The target is a MarR family transcriptional regulatory protein from Phyllobacteriaceae.

Target sequence: MSHSEYEGRARLGQRIQNVSRLWRRAANQRLDDYGVSHATAAPLLALWRMGGEARQGVVAEMAGLEGPSMVRLVDVLLAEGLVTRREDPSDRRAKILQLTARGEARMERIMAVLDDLREELLAGIEESELARASAVLEQLEATLEHI

Starting minibinder: MSFYFPLIESKLSEEEKKELEEFLEELEKDLEELYEKYKKDEEERSKKTIELRKKKREEFKKLLGKFGKFSEKTIQDAFFGYYANIYIKVIKKQ

Every structure and outcome here reflects a computed prediction of the interface, not a laboratory measurement.

## Step 1: Positions 42, 84 and 88

The binder receives aspartate in place of Glu42, leucine in place of Ala84 and asparagine in place of Ile88. Glu42 grazes target Ala105, Ala84 rests on target Trp48, and Ile88 lies against target Met111 and Asp115.

The modelled interaction gets weaker, so the starting design remains the incumbent, the best so far. Leu84 meets Met111 instead of Trp48, and Asn88 keeps only Asp115. Poorer hydrophobic packing may be responsible.

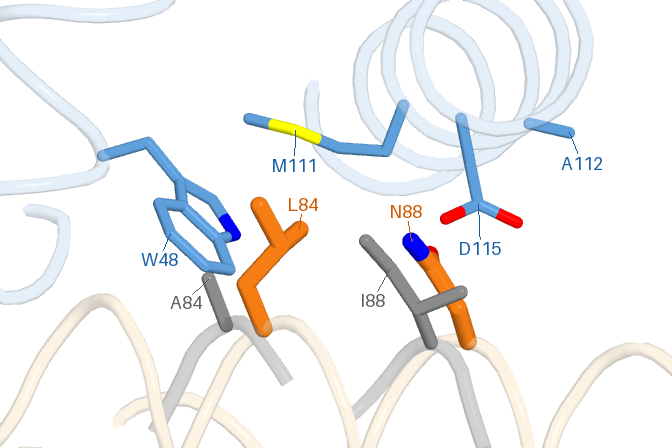
Asparagine in place of Ile88 and leucine in place of Ala84 (old side chains gray, new orange), with target Trp48, Met111 and Asp115 in blue. These views use one predicted model apiece and draw its polar contacts as dashes; the text goes by what most predictions agree on, which may be fewer bonds.

## Step 2: Positions 5 and 84

Next come leucine in place of Phe5, which brushes target Glu138, and isoleucine in place of Ala84, beside target Trp48.

Little changes in the modelled interaction, and the incumbent stays. Leu5 finds no lasting partner, while Ile84 retains Trp48, suggesting room for a larger side chain.

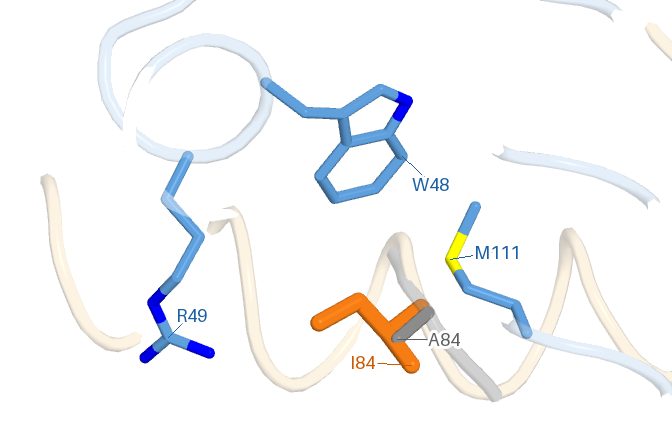
Isoleucine in place of Ala84, with target Trp48, Arg49 and Met111.

## Step 3: Positions 42, 53 and 91

This step puts serine in place of Glu42, glutamate in place of Arg53 and methionine in place of Ile91. Glu42 skims target Ala105, and Ile91 touches target Glu108. Arg53 lies against target Trp48, hydrogen-bonds to its backbone and forms a salt bridge with target Glu104.

The modelled interaction gets far weaker, and the swaps are dropped. The binder cannot be placed reliably. Reversing the charge beside Glu104 plausibly turns attraction into repulsion, although that swap is not tested alone.

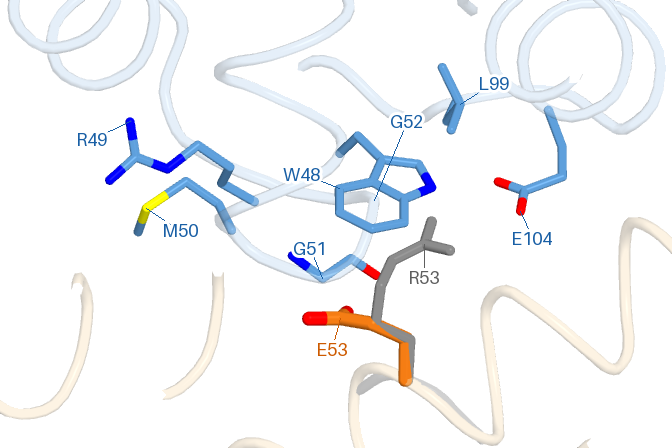
Glutamate in place of Arg53, overlaid on the earlier pose, with target Trp48 and Glu104.

## Step 4: Positions 45, 50 and 80

The swaps are tyrosine in place of Arg45, threonine in place of Ile50 and tyrosine in place of Phe80. Arg45 grazes target Glu108, Ile50 sits against target Leu99 and Glu104, and Phe80 covers target Leu45, Trp48 and Arg49.

A weaker modelled interaction leaves the incumbent standing. In a shifted pose, Tyr80 keeps Trp48 and Arg49 and hydrogen-bonds to the target backbone at Arg49 and Gly51. Tyr45 and Thr50 make only glancing contact, so the new bonds may not repay the lost isoleucine packing.

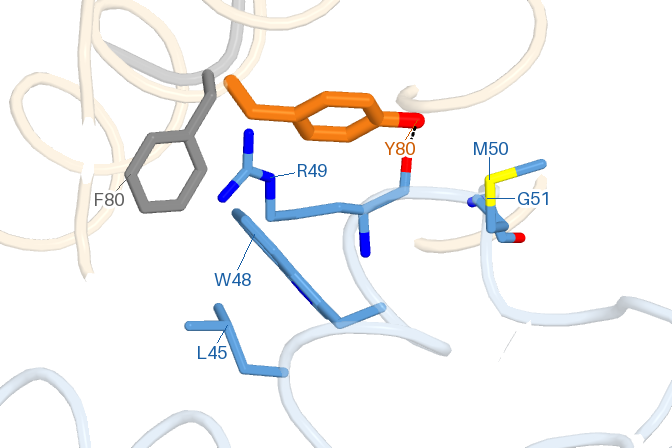
Tyrosine in place of Phe80, with target Leu45, Trp48, Arg49 and Gly51.

## Step 5: Positions 45, 50 and 53

Here the binder takes phenylalanine in place of Arg45, lysine in place of Ile50 and phenylalanine in place of Arg53. Arg45 just reaches target Glu108, while Ile50 and Arg53 together contact target Trp48, Leu99 and Glu104.

The variant is discarded because its modelled interaction is much weaker. No dependable pose emerges. Losing a salt bridge while putting a charge against hydrophobic Leu99 could explain this.

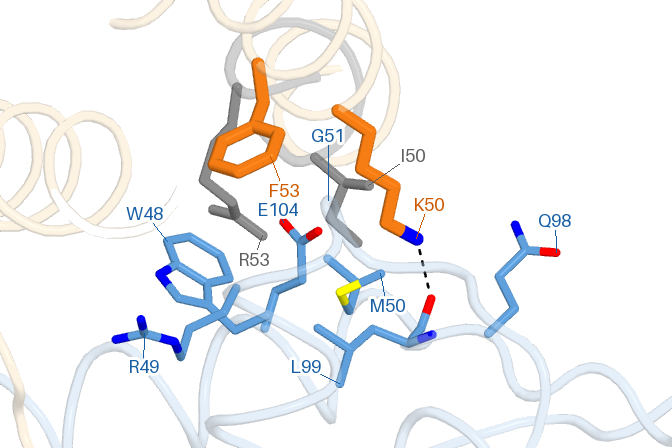
Phenylalanine in place of Arg53 and lysine in place of Ile50, with target Trp48, Leu99 and Glu104.

## Step 6: Positions 2, 6 and 7

The binder's amino-terminal end gets lysine in place of Ser2, tyrosine in place of Pro6 and lysine in place of Leu7. Ser2 has no regular partner, Pro6 touches target Ala135 and Glu138, and Leu7 touches target Glu138 and Gln139.

The modelled interaction holds level, and nothing is kept. Tyr6 only skims the surface, but Lys7 contacts Glu138 and adds a backbone hydrogen bond, perhaps offsetting the loss.

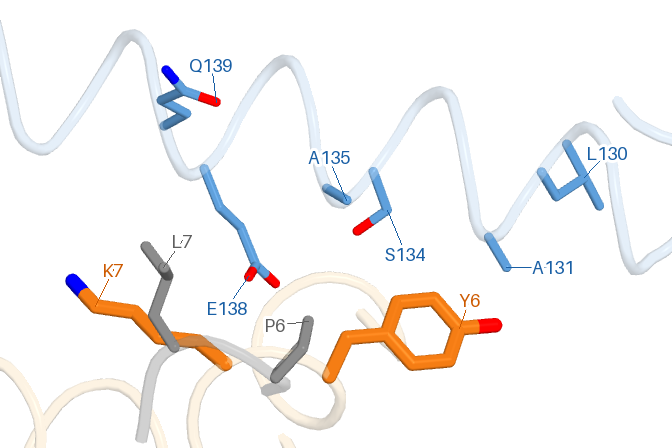
Tyrosine in place of Pro6 and lysine in place of Leu7, with target Ala135, Glu138 and Gln139.

## Step 7: Positions 6, 46 and 57

This variant carries arginine in place of Pro6, glutamate in place of Ser46 and valine in place of Arg57. Pro6 meets target Ala135 and Glu138, and Arg57 meets target Met50. Ser46 nestles against target Ala101 and Glu104, hydrogen-bonding to the alanine's backbone.

The modelled interaction weakens sharply, so the incumbent stays. Without a trustworthy pose, one can only suspect that Glu46 crowds Ala101 and repels Glu104.

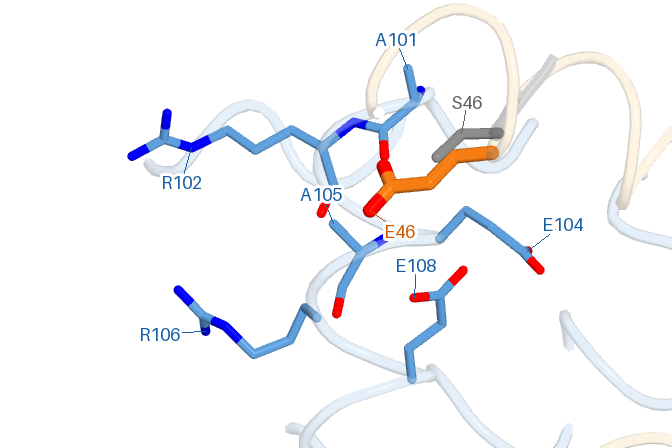
Glutamate in place of Ser46, overlaid on the earlier pose, with target Ala101 and Glu104.

## Step 8: Positions 7, 35 and 53

Methionine in place of Leu7 accompanies asparagine in place of Tyr35 and alanine in place of Arg53. Leu7 touches target Glu138 and Gln139, Tyr35 hydrogen-bonds to target Glu108, and Arg53 links target Trp48 and Glu104.

The result is a far weaker modelled interaction, and the swaps are set aside. The binder's placement becomes uncertain, as with both earlier replacements of Arg53. That pattern implicates the arginine, though other swaps always accompany its loss.

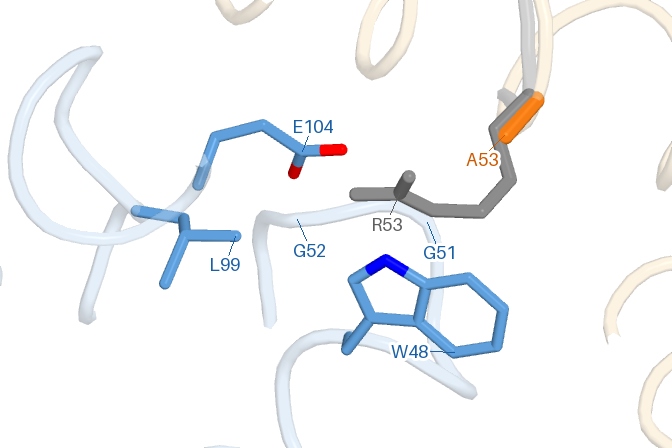
Alanine in place of Arg53, overlaid on the earlier pose, with target Trp48 and Glu104.

## Step 9: Positions 7, 87 and 88

Methionine in place of Leu7, beside target Glu138 and Gln139, now joins threonine in place of Tyr87 and leucine in place of Ile88. Tyr87 contacts target Trp48, Glu108 and Met111 and hydrogen-bonds to target Glu104 and Glu108. Ile88 touches target Met111 and Asp115.

The modelled interaction is about as strong as before, and the incumbent remains. Met7 keeps Glu138, Thr87 scarcely reaches Met111, and Leu88 adds target Ala112. The pose shifts, and binder Met1 and Phe3 gain contacts that may compensate for the missing ring.

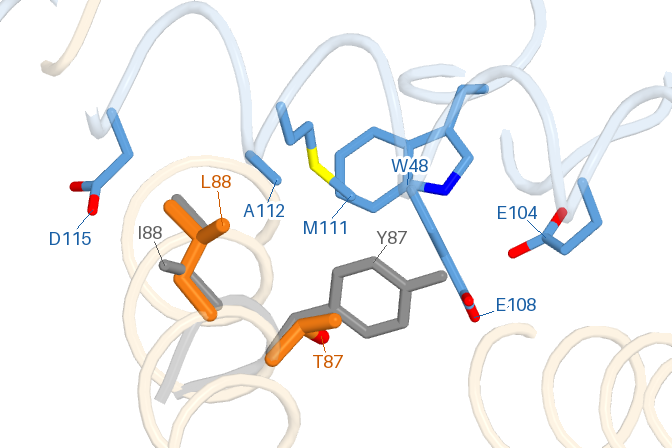
Leucine in place of Ile88 and threonine in place of Tyr87, with target Trp48, Glu108, Met111 and Ala112.

## Step 10: Positions 46 and 57

The binder's third helix takes glycine in place of Ser46, which contacts target Ala101 and Glu104, and isoleucine in place of Arg57, which leans on target Met50.

The modelled interaction gets stronger, making this the new incumbent. Gly46 only brushes the serine's partners and Ile57 has no stable contact, while binder Arg45 gains a salt bridge to target Glu108. Glycine might let the helix settle more comfortably, but the contacts do not clearly explain the gain.

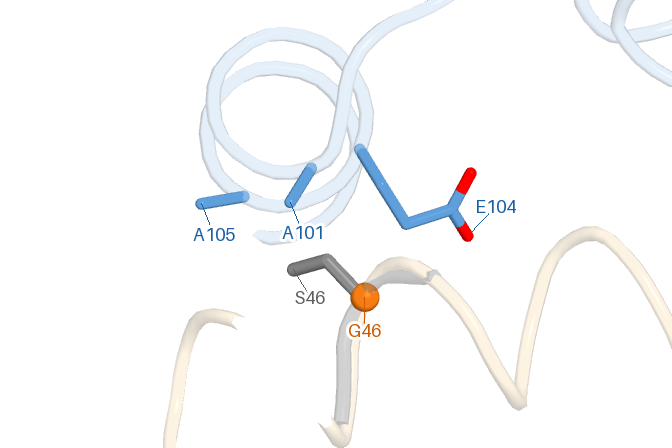
Glycine in place of Ser46, with target Ala101, Glu104 and Ala105.

## Step 11: Positions 87, 88 and 92

The binder's fourth helix receives leucine in place of Tyr87, glutamate in place of Ile88 and glutamine in place of Lys92. Tyr87 engages target Trp48, Glu104, Glu108 and Met111, and Ile88 touches target Met111 and Asp115. Lys92 contacts target Ala112 and forms salt bridges with target Asp115 and Asp116.

A large drop in the modelled interaction rules out these swaps. No convincing pose remains. Adding negative charge while removing positive charge probably suits this acidic patch poorly.

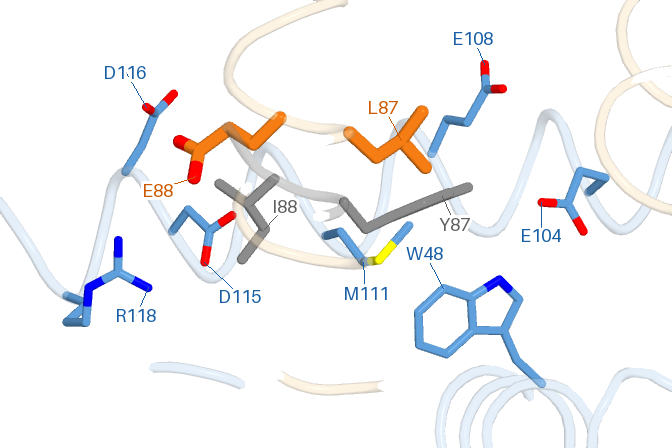
Leucine in place of Tyr87 and glutamate in place of Ile88, with target Trp48, Met111 and Asp115.

## Step 12: Positions 3, 7 and 80

This step tries tyrosine in place of Phe3, methionine in place of Leu7 and valine in place of Phe80. In the incumbent, Phe3 touches target Leu45 and Arg49, Leu7 target Glu138, and Phe80 target Trp48 and Arg49.

With the modelled interaction essentially unchanged, the incumbent holds. Tyr3 disengages, Met7 grazes Glu138, and Val80 keeps only Arg49. A ring at binder position 80 therefore seems dispensable here.

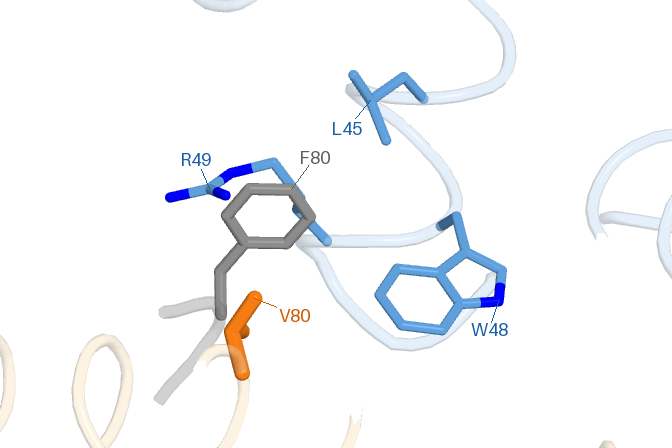
Valine in place of Phe80, with target Leu45, Trp48 and Arg49.

## Step 13: Positions 77 and 80

The swaps are isoleucine in place of Asp77, which forms a salt bridge with target Arg49, and leucine in place of Phe80, which rests on target Trp48 and Arg49.

The modelled interaction becomes much weaker, and neither is kept. There is no reliable pose to inspect. Since valine is tolerated at position 80, suspicion falls on hydrophobic Ile77 beside a charged residue, though leucine or the combination could be responsible.

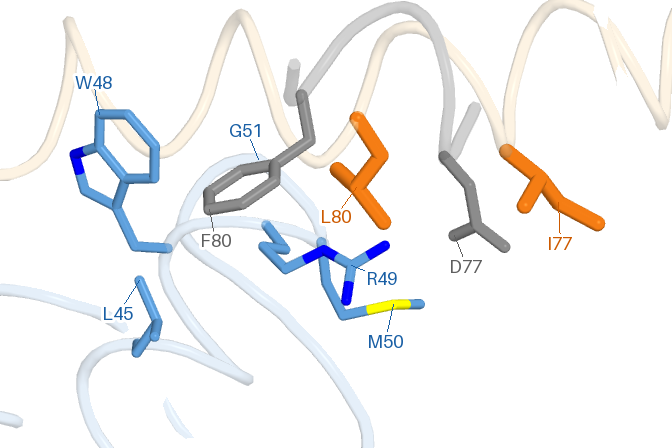
Leucine in place of Phe80 and isoleucine in place of Asp77, overlaid on the earlier pose, with target Trp48 and Arg49.

## Step 14: Positions 7, 27 and 77

Now come tyrosine in place of Leu7, valine in place of Leu27 and asparagine in place of Asp77. Leu7 touches target Glu138, Leu27 has no persistent target contact, and Asp77 pairs with target Arg49.

The modelled interaction strengthens, and all three swaps enter the incumbent. Tyr7 lies against target Glu138 and Ala142, with a backbone hydrogen bond to Glu138. Val27 stays off the interface, Asn77 brushes target Glu145, and binder Arg45 loses its salt bridge. Tyrosine's broader contact is a plausible contributor, and neither lost salt bridge appears essential.

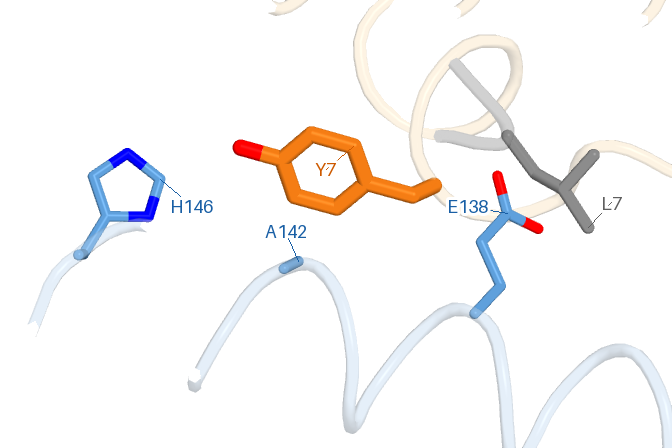
Tyrosine in place of Leu7, with the old binder overlaid on the new pose beside target Glu138, Ala142 and His146.

## Step 15: Positions 2 and 88

Glutamate in place of Ser2, which lacks a regular target partner, comes with valine in place of Ile88, which contacts target Met111 and Asp115.

The modelled interaction hardly moves, and the incumbent stays. Glu2 remains unengaged and Val88 keeps both partners, so a smaller hydrophobic side chain apparently suffices.

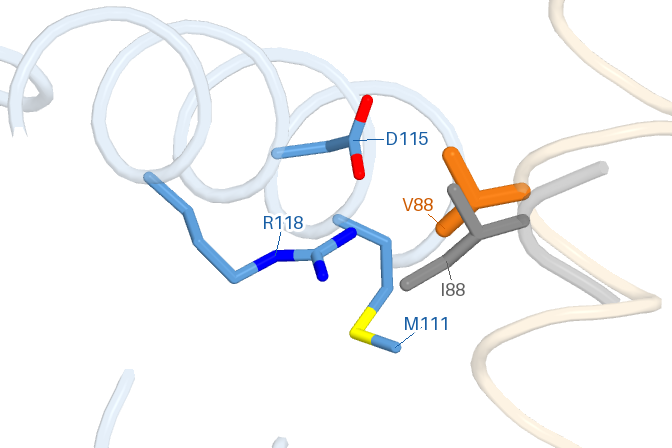
Valine in place of Ile88, with target Met111, Asp115 and Arg118.

## Step 16: Positions 13 and 88

Valine in place of Ile88, against target Met111 and Asp115, is paired with threonine in place of Ser13, a binder loop residue outside the interface.

Again the modelled interaction is about the same, and neither swap is adopted. Thr13 finds no partner and Val88 preserves the packing, which likely explains the tie.

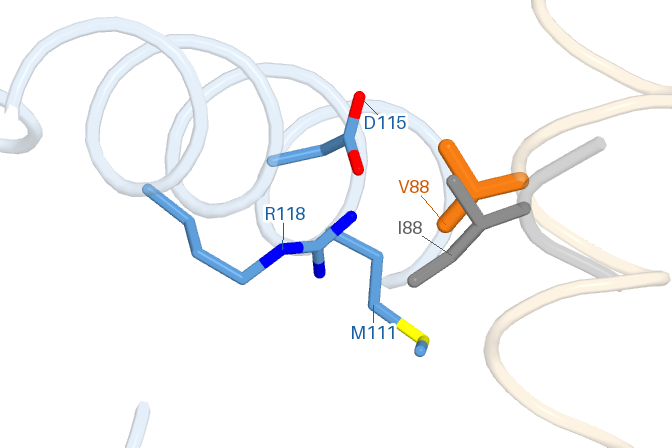
Target Met111, Asp115 and Arg118 around valine in place of binder Ile88.

## The resulting design

The best design comes from step 14 and carries Tyr7, Val27, Gly46, Ile57 and Asn77. Its modelled interaction is far stronger than the starting design's, and its interface is predicted with confidence.

Final sequence: MSFYFPYIESKLSEEEKKELEEFLEEVEKDLEELYEKYKKDEEERGKKTIELRKKKIEEFKKLLGKFGKFSEKTIQNAFFGYYANIYIKVIKKQ

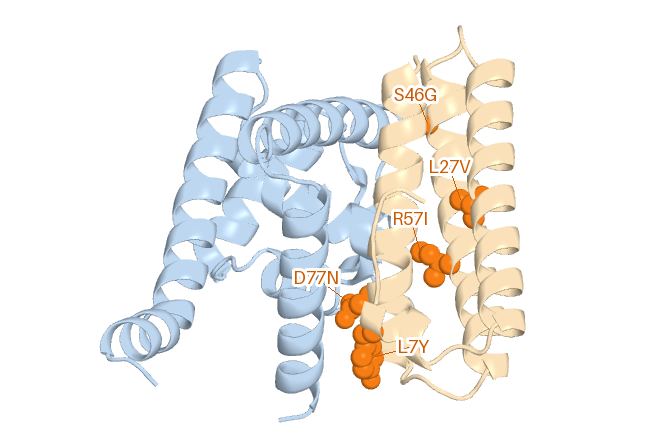
The final complex, with the target pale blue, the binder pale orange and side chains that differ from the start as orange spheres.

The predictions favor a binder that covers target Trp48 and Met111 with nonpolar surface and meets nearby acids with positive charge. Binder Phe80, Tyr83, Ala84, Tyr87 and Ile88 supply that surface, with some latitude in size, while Ile50 covers target Leu99. Binder Arg53 pairs with target Glu104, Lys54 with target Glu53, and Lys92 with target Asp115 and Asp116.

The favored binder also has a tiny residue at position 46, a neutral polar one at 77, and tyrosine at 7 against target Glu138 and Ala142. Because the swaps come in groups, each preference is an inference. On that evidence, the predictions argue against replacing binder Arg53, putting polar or charged residues at 50 or 88, introducing glutamate at 46, or combining isoleucine at 77 with leucine at 80.